Q: What is the target?

A: It is serine acetyltransferase from the bacterium Bacteroides caccae, an enzyme of cysteine synthesis; the sequence used may be just one domain of it.
Target sequence: MPLNTSIGEGLYLGHHGPVVINQGAVIGANCNIAQNVTIGMENRGLRKGCPAIGDKVLIGAGAVVVGKVSIGDDVMIAPNAFVNCNVPSHTVVFGNPCILKHRDHATEGYIK

Q: The starting binder is an antibody Fv, with a heavy chain (HC) and a light chain (LC), each numbered sequentially from its first residue.
Starting HC and LC sequences: VH: QVQLLESGAVLARPGTSVKISCKASGFTFNFRNLHWVKQRPGQGLEWIGGNDANDAEIMYDPKFQGRVTITADTSTSTVFMELSSLRSEDTAVYYCARLSPTTPGYWGQGTLVTVSS VL: DIQMTQSPSSLSASVGDRVTITCKASQDIDNELSWYQQKPEKAPKSLIYYGDHLADGVPSRFSGSGSGTDYTLTISSLQPEDFATYYCLQLYSSLLTFGGGTKVEIK

Folding the sequences together gives this model.
């Protein structure tokens, strides 16, 4: 069975810049993906596979989400973050290597 | 809200098949985190099968391999479980659930399947 | 196949008691463990996900802790509505495994 990208309702693309999404990735509802974002697969190691992204996820400009990771709901991924780990719901993620901080309503003001 | 609404109770005879459904609604529509869970009267929870969002392949507990088939209809946001060659020990409540390591779980109300002659 | 050993299988407690329930996995499951509460004739309800994250609307007297193979659910001060059966679930493997359950009964 071929892998296909599954994208939930309400996806917002904030700019017309390039966005690269591997077809094996899954993206939930009400996500906001900025320009120059990569959602890619990993071909090696424990994270071999594609990302699964939940609902109400903001992905900032230039961020990379890669490998077999599970991203929860209400997650803000800061610009240029490199995300190669699981991210629980209600989290702000930033940096490379990424740092996770709990934040209730992490996407408030960015996702309607 | 994610809501999971299961089909109604079923009375079946041994040796037959049953197909039950689970309709997802709300603002989330992703059948890849949907799983089926069995609970016999007075017993614990037992995973039957499903797939997580990262994998396209449906996995089954070996105890059910060969008798259970999980399918989905994305146009109706519905996941199905068909269990064949029914036995008395298949009498149970069958839950559908949306399960992920990074989110809370969401559960249907359960479908009672009764297998009796 | 990852084995989940949940203990105790049952316990008796009084309102106000501190209750501790444990789950031990047969291998490291990297915090990919959830806790559920189930009352008679009801569907399970999510309490804790990702080892120690409290689900929305769950009272703060519930907490999860642990890492690796050993995980704990704690109820800091048991309330009348907390008499129920509790289950852990590992979600690290594509083959999901529940713990055997812990029935919490009134003393």
């Amino acid at each position: 069975m071929p892998l296909n990208t599954s994208i939930g309702e309400g996806l917002y693309l904030g700019h017309h810049g390039p966005v690269v999404i591997n077809q094996g990735a899954v993206i939930g509802a009400n996500c906001n993906i900025a320009q120059n974002v990569t959602i890619g697969m990993e071909n090696r190691g424990l994270r071999k596979g594609c990302p699964a992204i939940g609902d109400k996820v903001l992905i900032g400009a230039g961020a990379v989400v890669v490998g077999k990771v599970s991203i929860g709901d209400d997650v803000m991924i800061a610009p240029n973050a490199f995300v190669n780990c699981n991210v629980p719901s209600h989290t702000v993620v930033f940096g490379n290597p990424c740092i996770l901080k709990h934040r209730d309503h992490a996407t408030e003001g960015y996702i309607k | 809200q994610v809501q999971l609404l299961e089909s109604g109770a079923v009375l079946a005879r041994p040796g037959t098949s049953v197909k039950i459904s689970c309709k997802a609604s709300g603002f989330t529509f992703n059948f890849r985190n949907l799983h089926w869970v069995k609970q016999r009267p007075g017993q614990g929870l037992e995973w039957i099968g499903g797939n997580d969002a990262n994998d396209a392949e449906i996995m089954y507990d070996p105890k059910f391999q060969g008798r259970v088939t999980i399918t989905a209809d994305t146009s109706t946001s519905t996941v199905f479980m068909e269990l064949s060659s029914l036995r008395s020990e298949d009498t149970a409540v069958y839950y559908c659930a949306r399960l992920s390591p990074t989110t809370p779980g969401y559960w249907g109300q359960g479908t009672l399947v009764t297998v009796s002659s | 196949d990852i084995q989940m050993t949940q203990s105790p299988s049952s316990l008796s407690a009084s309102v106000g008691d501190r209750v501790t329930i444990t789950c031990k996995a047969s291998q490291d499951i990297d915090n990919e463990l959830s806790w559920y509460q189930q009352k008679p004739e009801k569907a399970p309800k999510s309490l804790i996900y990702y080892g120690d994250h409290l689900a929305d609307g769950v009272p703060s007297r519930f907490s999860g802790s642990g890492s690796g193979t050993d995980y704990t659910l704690t109820i800091s001060s048991l309330q009348p509505e907390d008499f129920a059966t509790y289950y852990c679930l590992q979600l690290y493997s594509s083959l999901l495994t529940f713990g055997g359950g812990t029935k919490v009964e009134i003393k």
Where does it sit on the target?

A: On a surface made mostly of loops. HC reaches target V26, C50, D55, K68, V69, S70 and G72, and shares the stretch from N86 to S89 with LC, which also reaches R47. The site mixes charges (R47, D55, K68), small polar residues and greasy patches at V26, V87 and P88. The structures are modelled, and "better" or "worse" here reflects a computed ranking, not a measured affinity.

Q: Is binding to the target enhanced by the mutant with A to R at position 56 and E to K at position 57, both in CDR-H2 of HC?

A: Yes, predicted binding is enhanced. A56 makes no steady contact, whereas R56 hydrogen-bonds to the backbone of target N4 and Q23 and lies against V26. A long, polar side chain probably reaches what alanine cannot. Neither E57 nor K57 makes a steady contact, though the two mutations are not tested apart. Both carry forward, and this mutant becomes the current lead.

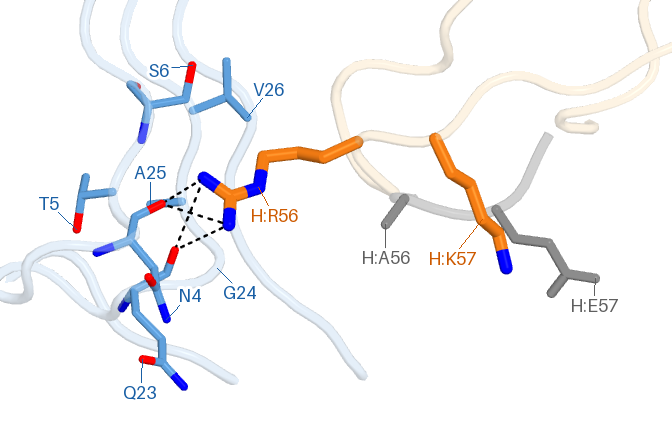
Old side chains in gray and new ones in orange for HC A to R at position 56 and E to K at position 57, with target residues in blue, including N4, Q23 and V26. The close-ups each come from a single predicted structure, whose polar contacts are dashed; the discussion ignores those that don't recur across predictions.

Q: What would you expect if T to N at position 28 in CDR-H1, and R to Y at position 98 and S to D at position 100 in CDR-H3, were applied to HC?

A: Expect much weaker binding, by prediction. In the current lead, R98 forms salt bridges with target D55 and D73, while T28 and S100 make only slight contacts. Tyrosine lacks the positive charge those acids favor, which may be the main loss, but the model gives no reliable placement for this mutant, so blame cannot be divided. The lead is kept.

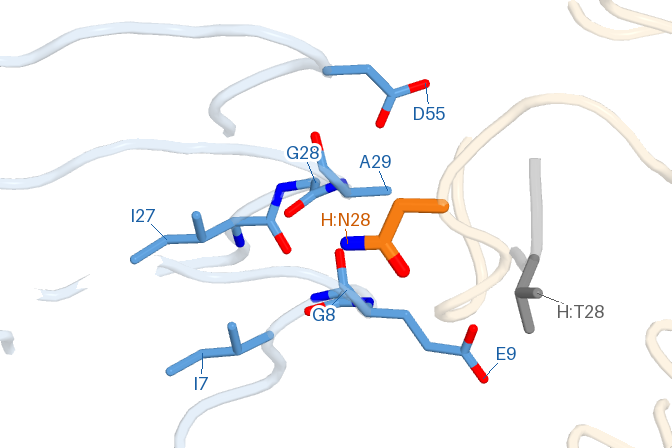
HC T to N at position 28, laid onto the earlier design's pose, near target E9, A29 and D55.

Q: Does the mutant with R to K at position 32 in CDR-H1 of HC, plus Y to S at position 49 (framework) and Y to D at position 50 (CDR-L2) in LC, impair binding?

A: Yes, predicted binding is badly impaired. HC R32 packs against target V26 and pairs with D55. LC Y49 lies on S89, and Y50 covers N86 and P88. Lysine keeps the positive charge, so the loss of two aromatic surfaces in LC may matter more. That is only an inference, as the mutant's pose is unreliable. The lead stands.

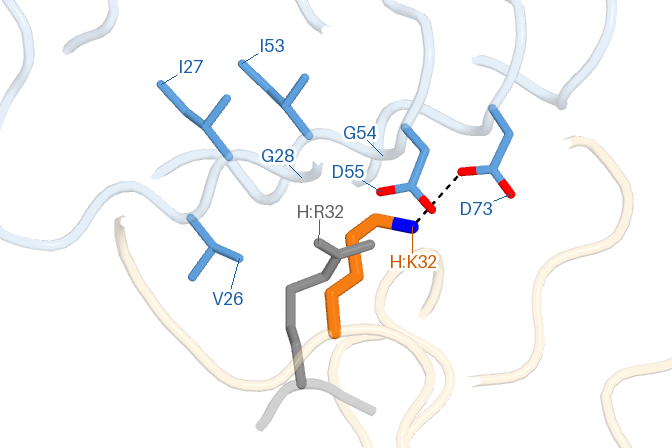
HC R to K at position 32, near target V26, G54, D55 and D73.

Q: Does the HC mutant with R to Y at position 32 (CDR-H1), N to F at position 54 (CDR-H2) and S to G at position 100 (CDR-H3) bind more tightly than the current lead?

A: No, far less tightly, according to the prediction. R32 again gives up its salt bridge with target D55, and N54 its hydrogen bonds to the backbone of C50 and V69 and its contact with K68. Neither tyrosine nor phenylalanine can replace the lost charge pairing. S100 has little contact to lose. No dependable new contacts can be read, and nothing carries forward.

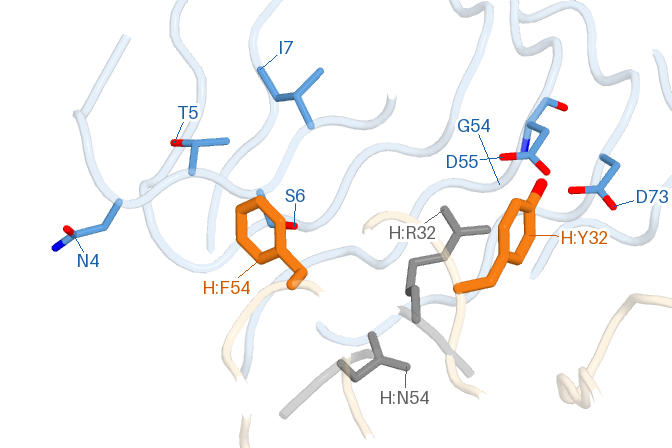
HC N to F at position 54 and R to Y at position 32, laid onto the earlier design's pose, near target N4, S6, D55 and D73.

Q: Is binding enhanced by T to A at position 28 (CDR-H1), R to S at position 98 and Y to F at position 106 (both CDR-H3) in HC, with D to E at position 30 (CDR-L1) in LC?

A: No, predicted binding is greatly diminished. Serine at 98 cannot keep the salt bridges to target D55 and D73, a likely contributor. T28 and Y106 make only glancing contacts in the lead. LC D30 pairs with target R47, and glutamate keeps that charge on a longer side chain. With the pose unresolved, the four effects stay entangled, and the lead is unchanged.

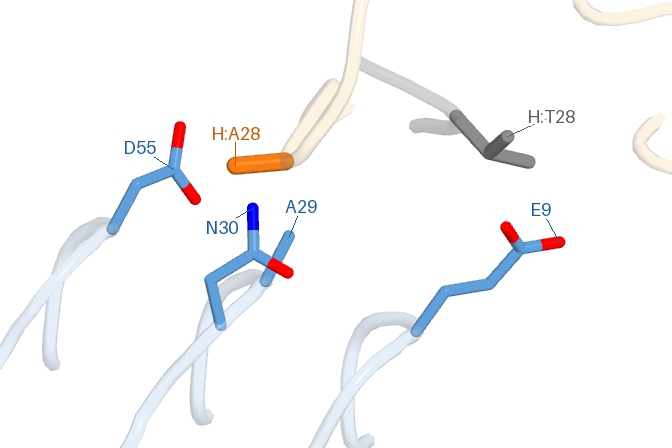
HC T to A at position 28, laid onto the earlier design's pose, near target E9, A29 and D55.

Q: What would you expect from T to G at position 28 (CDR-H1) and A to R at position 53 and N to S at position 54 (both CDR-H2) in HC, with D to T at position 30 (CDR-L1) in LC?

A: Expect roughly unchanged binding, by prediction. G28 gains a hydrogen bond from its own backbone to target D55. Against that, S54 loses N54's contacts with C50, K68 and V69, T30 loses the salt bridge with R47, and R53 brings a like charge close to K68. Gains and losses may offset one another. The lead is not replaced, so none of these mutations is kept.

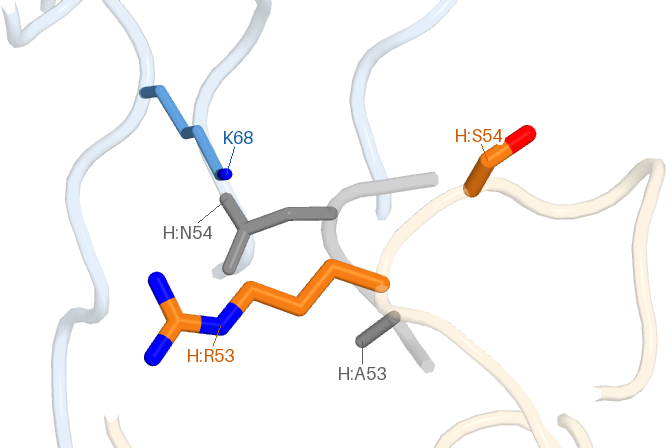
HC N to S at position 54 and A to R at position 53, with the old binder laid onto the new pose, near target K68.

Q: Does the HC mutant with T to N at position 102 and Y to W at position 106, both in CDR-H3, impair binding?

A: Yes, the model expects severe impairment. T102 is central: it packs on target S70, N86, V87 and P88, hydrogen-bonds to S70 and the backbone of G72, and its own backbone pairs with S89. Asparagine is more polar, which may suit V87 and P88 poorly. Y106 only grazes D73, so the effect of tryptophan is unclear. The mutant has no trustworthy pose, and the lead remains.

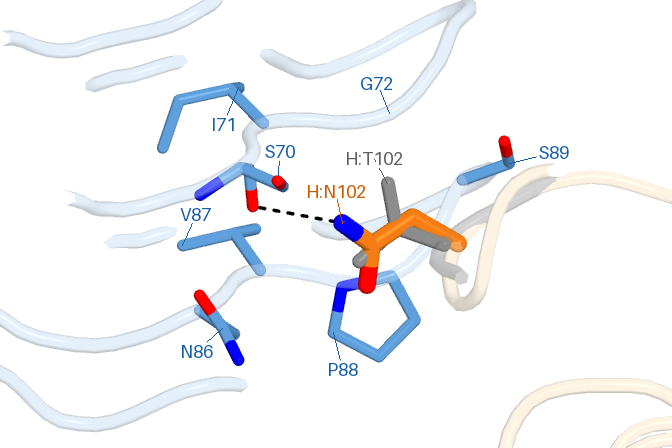
HC T to N at position 102, near target S70, G72, V87, P88 and S89.

Q: Does the mutant with N to D at position 30 (CDR-H1) in HC and Y to R at position 49 (framework) in LC bind more tightly than the current lead?

A: No, much less tightly, as predicted. HC N30 hydrogen-bonds to target S6, and LC Y49 rests on S89. Aspartate adds a negative charge in a region that includes D55, which may be unfavorable, while arginine gives up the aromatic ring. The placement is too uncertain to separate them, and neither is carried forward.

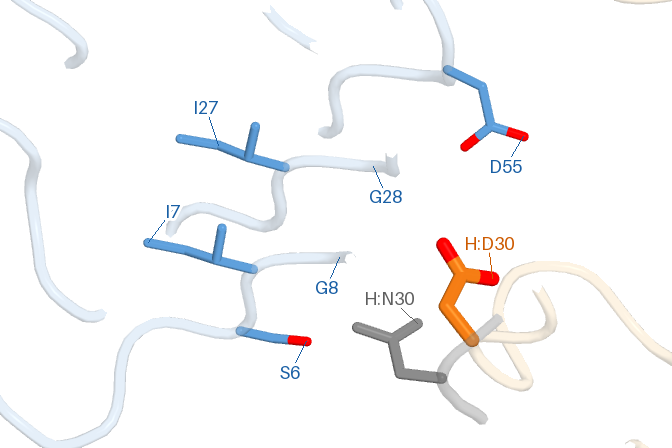
HC N to D at position 30, near target S6, I27, G28 and D55.

Q: Is binding enhanced by T to Y at position 103 (CDR-H3) in HC, with D to E at position 30 (CDR-L1) and H to V at position 53 (CDR-L2) in LC?

A: No, predicted binding is strongly diminished. HC T103 packs on target G72, LC D30 pairs with R47, and LC H53 lies on P88. Tyrosine is far bulkier than threonine, so crowding near G72 is a plausible cause, though unproven without a reliable pose. The lead stays as it is.

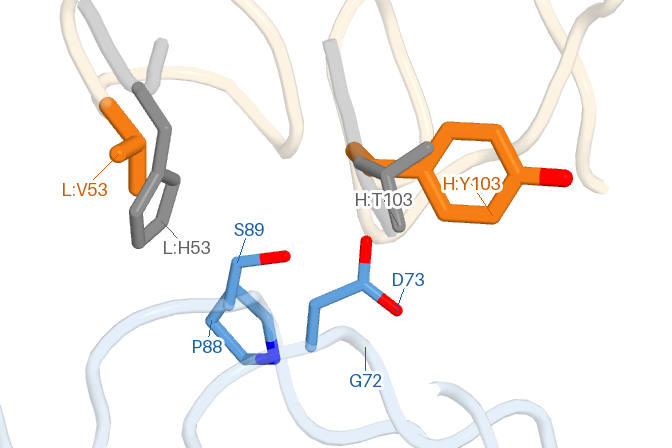
HC T to Y at position 103 and LC H to V at position 53, near target G72, D73, P88 and S89.

Q: What would you expect from F to S at position 27 (CDR-H1) and P to A at position 101 and T to S at position 102 (both CDR-H3) in HC?

A: Expect much weaker binding, by prediction. This time the pose is readable. S102 keeps its hydrogen bonding to target S70 and S89 but loses its packing on N86, V87 and P88 and its bond to the G72 backbone. The smaller, less greasy side chain probably explains that lost packing. N30 also loses S6, while positions 27 and 101 have little contact before or after. The lead is kept.

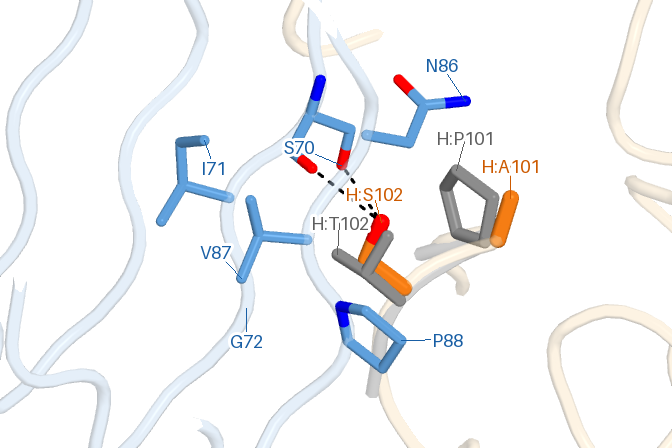
HC T to S at position 102 and P to A at position 101, near target S70, G72, N86, V87 and P88.

Q: Does the HC mutant with F to T at position 27 and R to G at position 32 (both CDR-H1), R to S at position 56 (CDR-H2) and T to Y at position 102 (CDR-H3) impair binding?

A: Yes, binding is predicted to be heavily impaired. Glycine removes R32's charge opposite target D55, and serine is too short to replace R56 at N4 and Q23. Y102 puts a large ring where a compact residue packs on S70, V87 and P88. Any of these could hurt, and F27 has no steady contact to lose. With no settled pose, they cannot be ranked. Nothing changes in the lead.

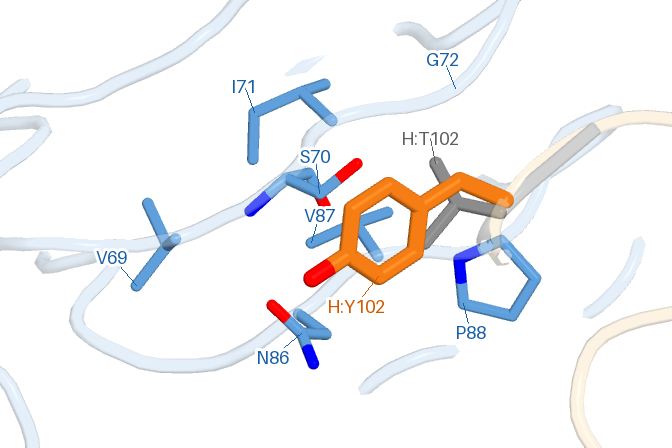
HC T to Y at position 102, laid onto the earlier design's pose, near target S70, G72, V87 and P88.

Q: Does the HC mutant with P to L at position 104 and Y to H at position 106, both in CDR-H3, bind more tightly than the current lead?

A: No, far less tightly, by prediction. The contacts do not explain it: P104 only brushes target S89, and Y106 only brushes D73. The mutations might disturb the loop itself, but the unreliable pose cannot confirm that. The lead is retained.

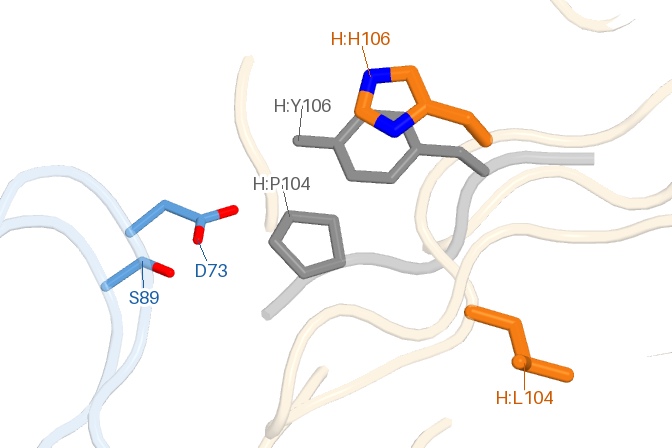
HC P to L at position 104 and Y to H at position 106, laid onto the earlier design's pose, near target D73 and S89.

Q: Is binding enhanced by T to Q at position 28 (CDR-H1), N to L at position 54 (CDR-H2) and Y to F at position 106 (CDR-H3) in HC?

A: No, it is predicted to be greatly diminished. Leucine cannot make N54's hydrogen bonds to the backbone of target C50 and V69, a likely part of the loss. T28 and Y106 touch the target only lightly, and the mutant's own contacts are not dependable. All three mutations are dropped.

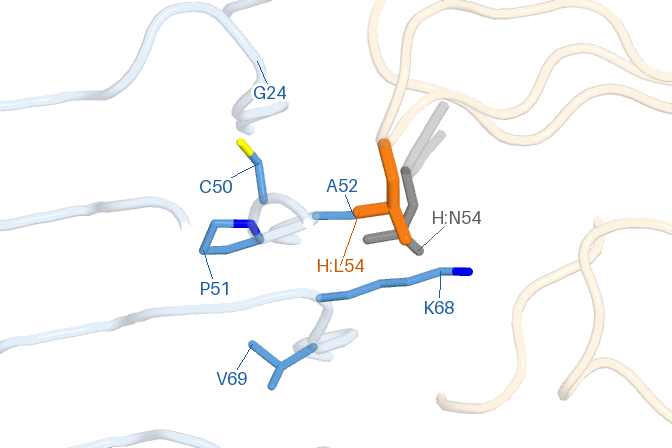
HC N to L at position 54, near target C50, A52, K68 and V69.

Q: What would you expect from T to S at position 28 (CDR-H1), N to H at position 54 (CDR-H2), and P to N at position 101 and T to S at position 103 (both CDR-H3) in HC?

A: Expect stronger binding, by prediction. H54 packs on target A52, K68 and S70 and still bonds to the V69 backbone, though it loses C50. A ring that is also polar probably suits this mixed patch. There are costs: N30 loses S6, T102 loses its side-chain hydrogen bonds to S70 and G72, and S103 no longer packs on G72. Positions 28 and 101 make only light contacts. The gain belongs to the set, and all four carry forward in a new current lead.

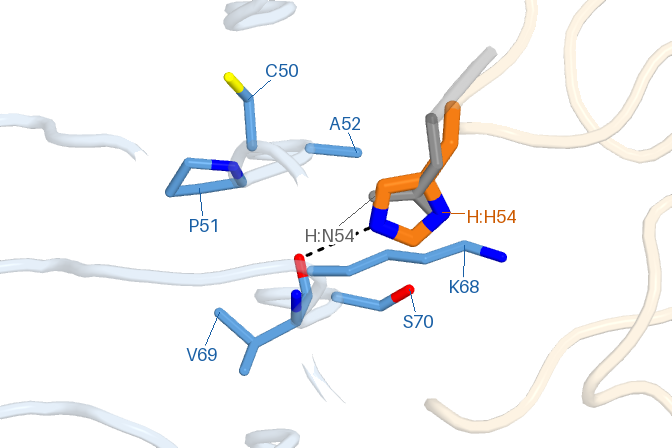
HC N to H at position 54, near target C50, A52, K68, V69 and S70.

Q: Does the HC mutant with D to L at position 55 (CDR-H2) and T to V at position 102 and P to E at position 104 (both CDR-H3) impair binding?

A: No, it improves predicted binding. V102 packs on target S70, G72, V87 and P88, adding V87 to the lead's contacts, and its backbone gains a further hydrogen bond to S89. Valine's compact, greasy shape probably suits V87 and P88. L55 and E104 make no steady contact, so their share is unknown. S28 now touches G28 and A29 and its backbone bonds to D55, while H54 loses its bond to V69. All three mutations carry forward.

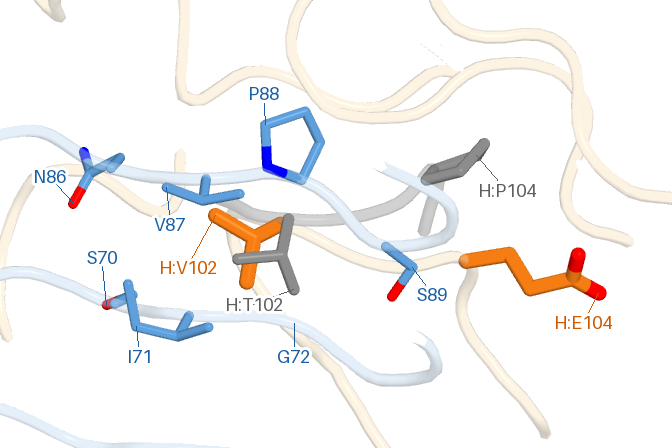
HC T to V at position 102 and P to E at position 104, near target S70, G72, V87, P88 and S89.

Q: Which design is best overall?

A: This last mutant, predicted to be far better than the starting design.
Final HC and LC sequences: VH: QVQLLESGAVLARPGTSVKISCKASGFSFNFRNLHWVKQRPGQGLEWIGGNDAHLRKIMYDPKFQGRVTITADTSTSTVFMELSSLRSEDTAVYYCARLSNVSEGYWGQGTLVTVSS VL: DIQMTQSPSSLSASVGDRVTITCKASQDIDNELSWYQQKPEKAPKSLIYYGDHLADGVPSRFSGSGSGTDYTLTISSLQPEDFATYYCLQLYSSLLTFGGGTKVEIK

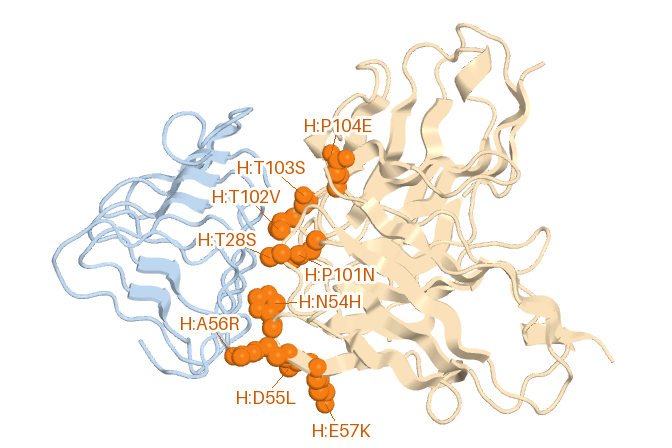
The whole final complex, with the target pale blue, the binder pale orange, and the side chains that differ from the start shown as orange spheres.

Q: What does this target want from a binder?

A: The predictions favor positive charge facing target D55 and D73, supplied by HC R32 and R98; every mutant that replaces either one fares far worse, though always alongside other mutations. At HC 56, arginine suits N4, Q23 and V26. At HC 54, histidine is in a winning set, serine in a neutral one, and phenylalanine and leucine in losing ones, so a side chain that can hydrogen-bond looks safer than a purely greasy one.

At HC 102, the best choice is compact and greasy: valine appears in the final design, while asparagine, serine and tyrosine all appear in losing sets. Next to it, small S103 is tolerated and bulky tyrosine is not favored. Small S28 also fits, but alanine there sits in a losing set, so size alone is no guarantee.

On LC, Y50 and H53 cover P88, and E32 bonds to N86; keeping Y49 and Y50 aromatic is prudent. D30 pairs with R47, yet a set containing threonine there holds level, so that charge may be dispensable. Finally, leave HC Y106 alone: phenylalanine, tryptophan and histidine all occur in losing sets, for reasons its slight contact with D73 does not explain.